The target is a DUF5666 domain-containing protein from the bacterial candidate phyla, possibly just one domain of it.

Target sequence: MTNTDKWEKVEMAPTWDFEESSEMIGTFIITEDKVGPNESKMHTFDVEGSIFGVWGNTVLDDRLKQVQPGDKAKIVYVGLEKSEKSGREYKNFEVYRSKKIGKSDES

Starting binder sequence: QPFFSKSFLEKLKDAIEKMFEESEFNDPEAIEEFIEFLESIIEMLEQRMKFAGPENAEAYKEVIEFLKEMLKELRKLQ

All structures and binding outcomes here were predicted computationally, and none was measured in an experiment.

Trial 1 made the swap A15I in the binder's first helix. The starting design had no reliable pose, so A15 had no known partners. Predicted binding was improved, and the swap was kept. I15 lay against the target's I30 and P69, and its larger, branched side chain probably gave the helix a hydrophobic anchor there.

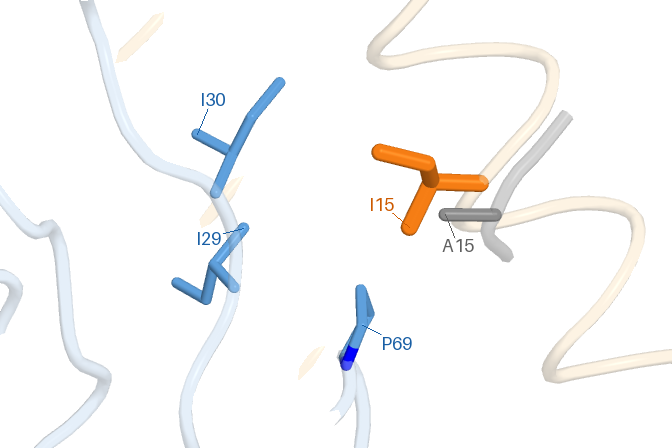
A15I beside target I29, I30 and P69, with the old side chain gray, the new one orange and target residues blue. Only one of the repeated predictions is pictured each time, with dashes for its possible hydrogen bonds; the discussion ignores those that don't recur across predictions.

Trial 2 combined F8A/A30K. Binder F8 had covered target I30, T31 and E32, while A30, in the second helix, met target G102. Predicted affinity decreased sharply, and both swaps were dropped. The binder could no longer be placed with confidence. Removing a broad aromatic contact was a plausible cause, though the two effects were not separated.

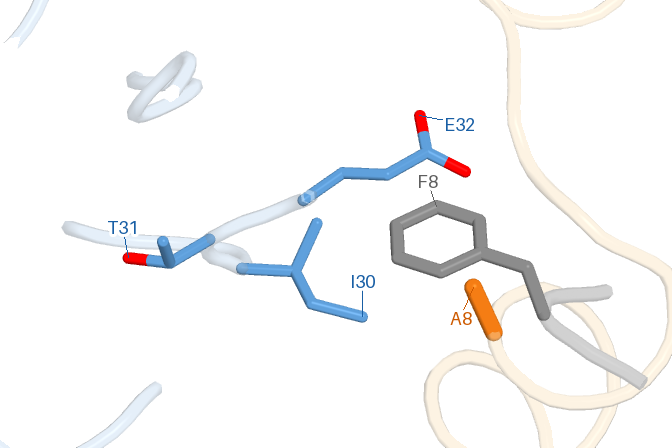
F8A with target I30, T31 and E32.

In trial 3, E22R/K50Q replaced a glutamate that grazed target K100 and K103 and a lysine that formed a salt bridge with target E8. The variant underperformed in silico and was discarded. Its pose was uncertain. Either placing a positive charge near two lysines or removing the salt bridge could have been responsible.

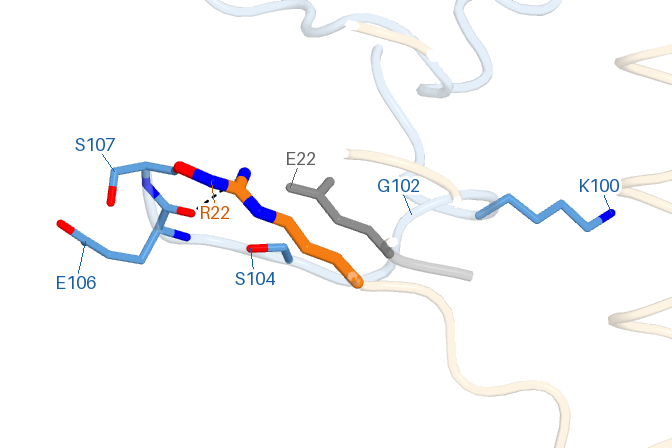
E22R with target K100, G102, S104, E106 and S107.

Trial 4 tested F25Y/M44N. F25, in the binder's connecting loop, had brushed target G102, and M44, in the second helix, had rested on target I51. This design was expected to be a weaker binder and was set aside. No dependable pose emerged. Short, polar asparagine may have been a poor partner for isoleucine, although F25Y could also have contributed.

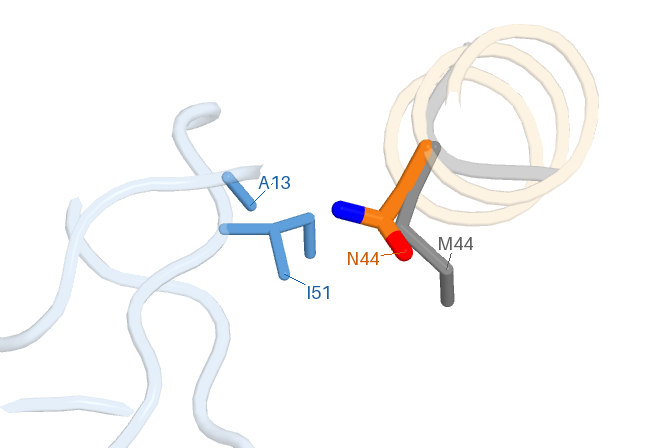
M44N with target A13 and I51.

Trial 5 introduced F3Y/M19L/Q47N/R48M. Binder F3 and R48 had only skimmed target E32, M19 had contacted target P69 and G70, and Q47 had no lasting partner. Predicted affinity increased, and all four swaps were carried forward. Y3 and M48 now both met target M12, L19 added target K100 to its contacts, and the unchanged F37 reached target T27. N47 still had no steady contact. Better nonpolar cover around M12 may have helped, but no single swap could be credited.

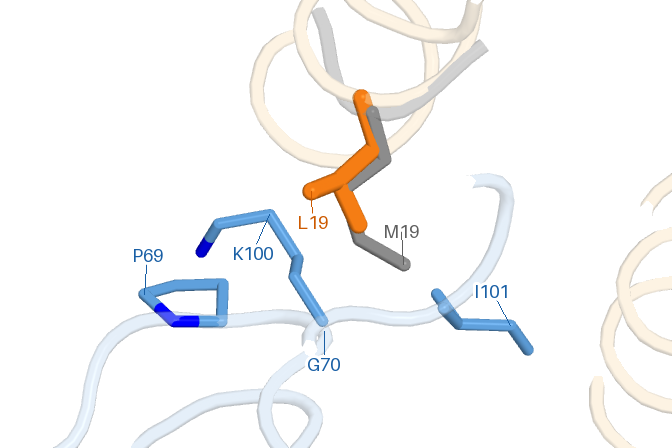
M19L with target P69, G70, K100 and I101.

Trial 6 was E22K alone, at a glutamate now making a backbone hydrogen bond to target K103. The variant was predicted to bind far worse than the best design so far, so E22 stayed. K22 made only glancing contact with target G102, K103 and S104, and binder L19 lost target K100. Repulsion from this lysine-rich loop was a likely reason, and would also fit the earlier E22R result.

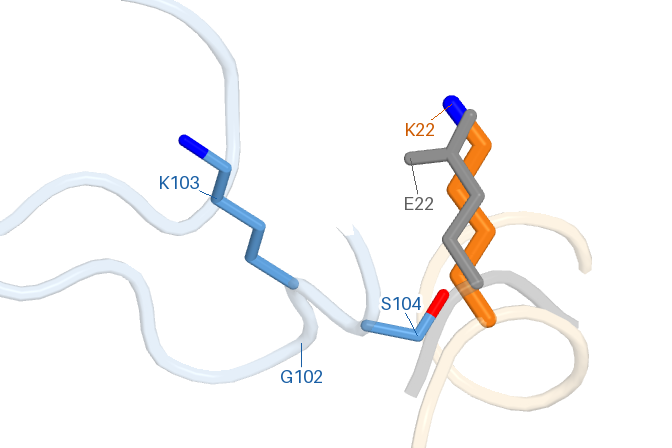
E22K with target G102, K103 and S104.

Trial 7 made S40A in the second helix, where serine had touched target G49 and I51 and hydrogen-bonded to the G49 backbone. The variant outperformed in silico and became the best design so far. A40 kept both contacts without the hydrogen bond. Alanine favors helices and is easier to bury than serine, which may have outweighed that loss.

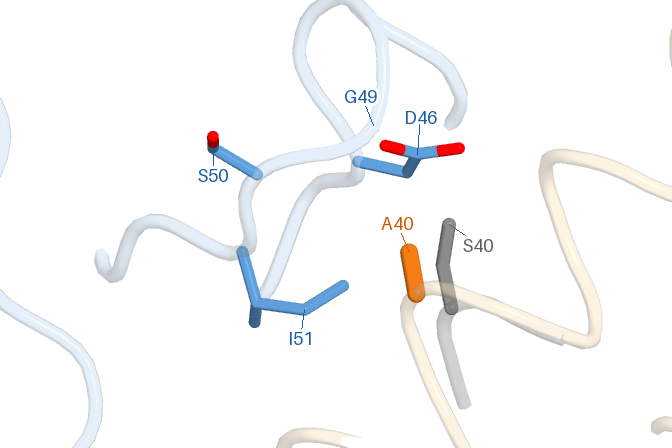
S40A with target D46, G49, S50 and I51.

Trial 8 paired two loop swaps, P2M/N26T. Binder P2 had leaned on target M12, and N26 had just reached target S104. Predicted binding was essentially unchanged, and neither swap was adopted. M2 merely brushed M12, and T26 stayed marginal at S104, suggesting that these peripheral contacts mattered little.

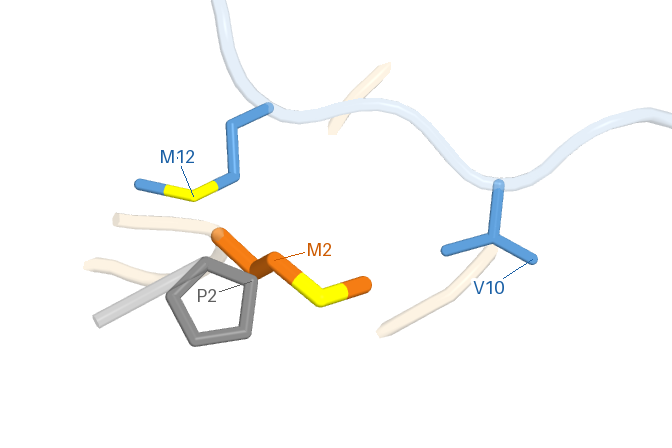
P2M with target V10 and M12.

Trial 9 tried I15F/E33V. Binder I15 had sat against target I30 and P69, while E33 had a salt bridge with target K99 and a contact with I101. Predicted binding was greatly reduced, and the pair was rejected. The pose became unreliable. Phenylalanine may have been too bulky for the space that isoleucine filled, and valine could not form the salt bridge, so either might explain the loss.

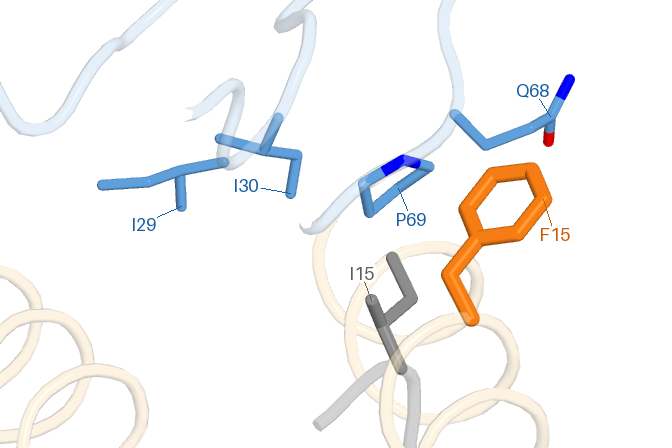
I15F with target I29, I30, Q68 and P69.

In trial 10, L19F replaced the first-helix leucine nestled against target P69, G70 and K100. The result was expected to be a much weaker binder, and L19 was retained. No convincing pose remained. Since both methionine and leucine had fitted here, the wide, rigid ring probably could not be accommodated so close to the target backbone.

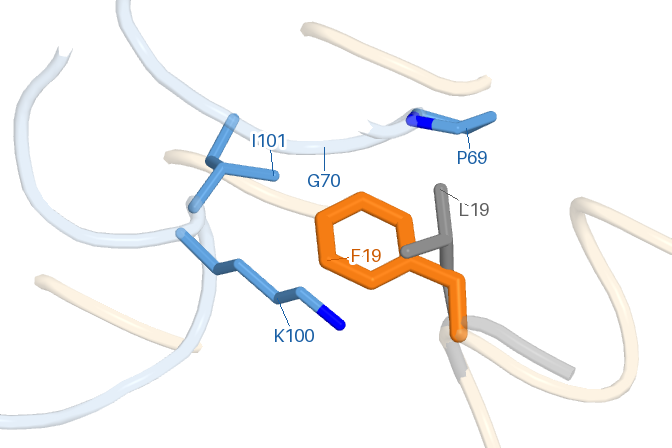
L19F with target P69, G70, K100 and I101.

Trial 11 combined Q1S/A30K. Binder Q1 had grazed target M12, and A30 had contacted target G102. The design was predicted to bind better, and both swaps were kept. S1 had no steady partner, whereas K30 stretched along target K103 and S104 and hydrogen-bonded to S104. That longer reach may have helped, though it was not tested alone. The result also pointed to F8A as the likelier problem in trial 2, although the surrounding sequence had changed since then.

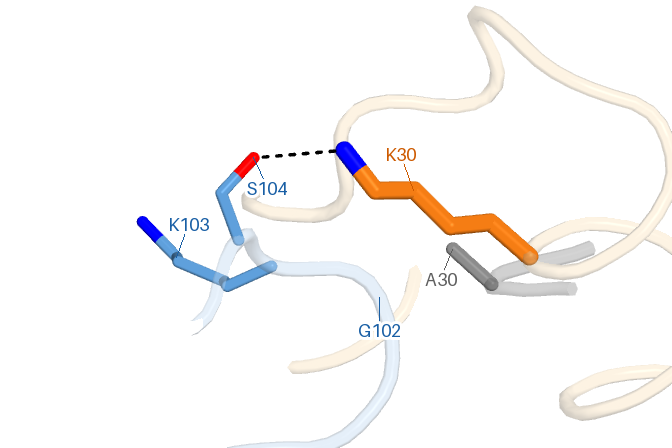
A30K with target G102, K103 and S104.

Trial 12 tested P2F at the proline lying against target M12. Predicted affinity decreased, so P2 remained. F2 found no stable contact with the target. This did not fully explain the result, because P2M had weakened the same contact without an apparent cost.

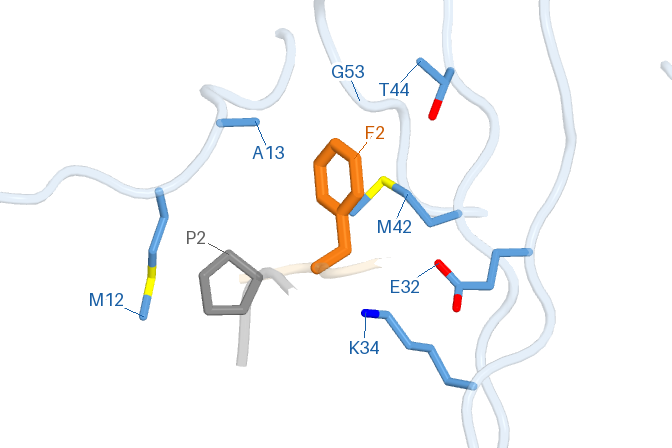
P2F with target M12, A13, E32, K34, M42, T44 and G53.

Trial 13 made L12F in the first helix, where leucine had touched target I30. The variant underperformed badly in silico and was dropped. F12 reached both I29 and I30 of the target, but its binder neighbor K11 lost contact with I30. The larger ring may have pushed the helix out of position despite gaining a partner.

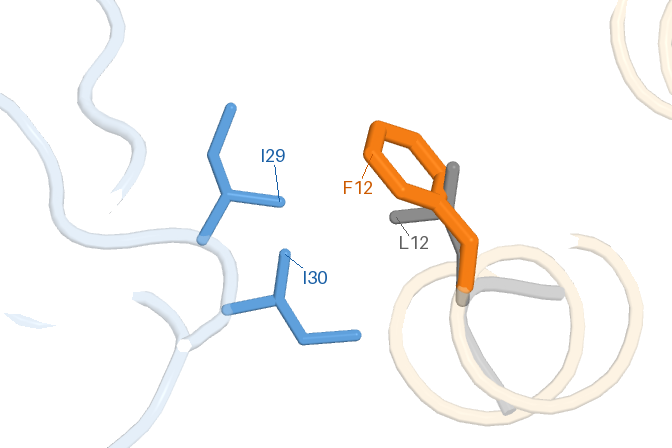
L12F with target I29 and I30.

Trial 14 brought in S23A/M44F. Binder S23 had sat in the connecting loop against target G102, and M44 against target I51. Predicted binding was improved, making this the best design so far. A23 kept the G102 contact and F44 spanned target A13 and I51, while binder P2 lost target M12 and A40 lost target I51. There seemed to be room here for a ring to cover more hydrophobic surface, although S23A may have shared in the gain.

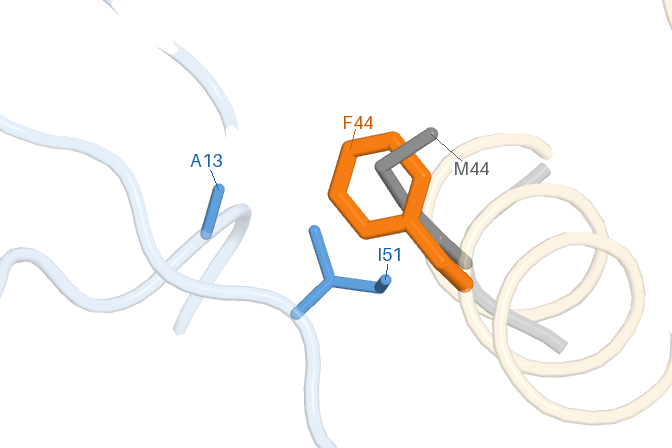
M44F with target A13 and I51.

Trial 15 was K30Y, at the lysine that contacted target K103 and S104 and hydrogen-bonded to the latter. Predicted affinity stayed about level, and K30 was retained. Y30 lay along target G102, K103 and S104 and bonded to the S104 backbone. New contacts near the binder's N-terminus, including a hydrogen bond from S5 to target E32, brought no net gain. Reach and hydrogen bonding apparently mattered more than charge at position 30.

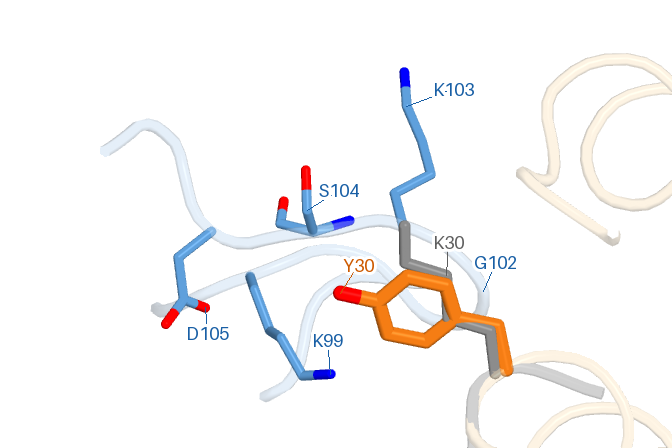
K30Y with target K99, G102, K103, S104 and D105.

Trial 16 combined E24D/K30M/A40M/F44Y. Binder E24 had formed a backbone-to-backbone hydrogen bond with target G102 and a salt bridge with K103. K30 had engaged target K103 and S104, A40 had met G49, and F44 had covered A13 and I51. The design was predicted to bind much worse, and all four swaps were rejected. It had no trustworthy pose. A shortened acid, a lost hydrogen bond, crowding at G49 or a hydroxyl on a nonpolar patch could each have contributed.

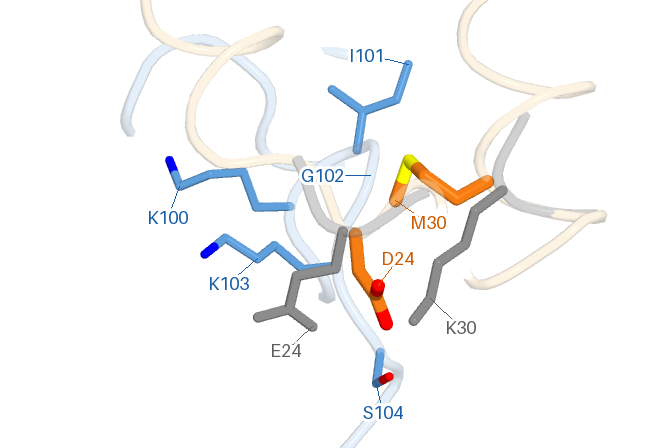
K30M and E24D, laid onto the earlier design's pose, with target K100, I101, G102, K103 and S104.

The best design overall came from trial 14 and carried Q1S/F3Y/A15I/M19L/S23A/A30K/S40A/M44F/Q47N/R48M. It had a confident modelled interface and was expected to be a far stronger binder than the start.

Final binder sequence: SPYFSKSFLEKLKDIIEKLFEEAEFNDPEKIEEFIEFLEAIIEFLENMMKFAGPENAEAYKEVIEFLKEMLKELRKLQ

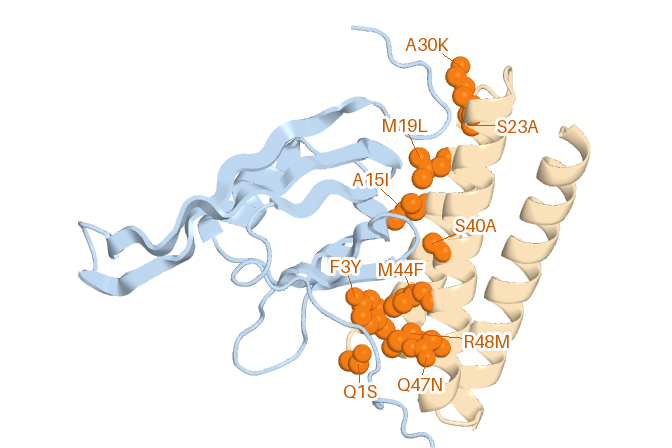
The final complex, with the target pale blue, the binder pale orange and side chains that differ from the start as orange spheres.

For this target, the predictions favored hydrophobic side chains matched to the space available. On the binder's first helix, that meant aromatic F8 over target I30 and E32, with aliphatic L12, I15 and L19 along target I30, P69 and G70. On the second, they favored a small residue at position 40 against target G49, and F44 over target A13 and I51. Binder F34, F37 and I41, never varied, covered the patch formed by target T27, I29 and I101, while F4, M48 and F51 gathered around target M12.

The target's lysine-rich stretch from K99 to S104 was best served by binder glutamates at 22, 24 and 33, a long hydrogen-bonding side chain at 30, and backbone pairing with target G102. The evidence for E24 and E33 came only from contacts and combined swaps. The predictions argued against a positive charge at binder position 22 and phenylalanine at 2, 12 or 19. Less certainly, they also disfavored phenylalanine at 15, alanine at 8 and polar groups at 44.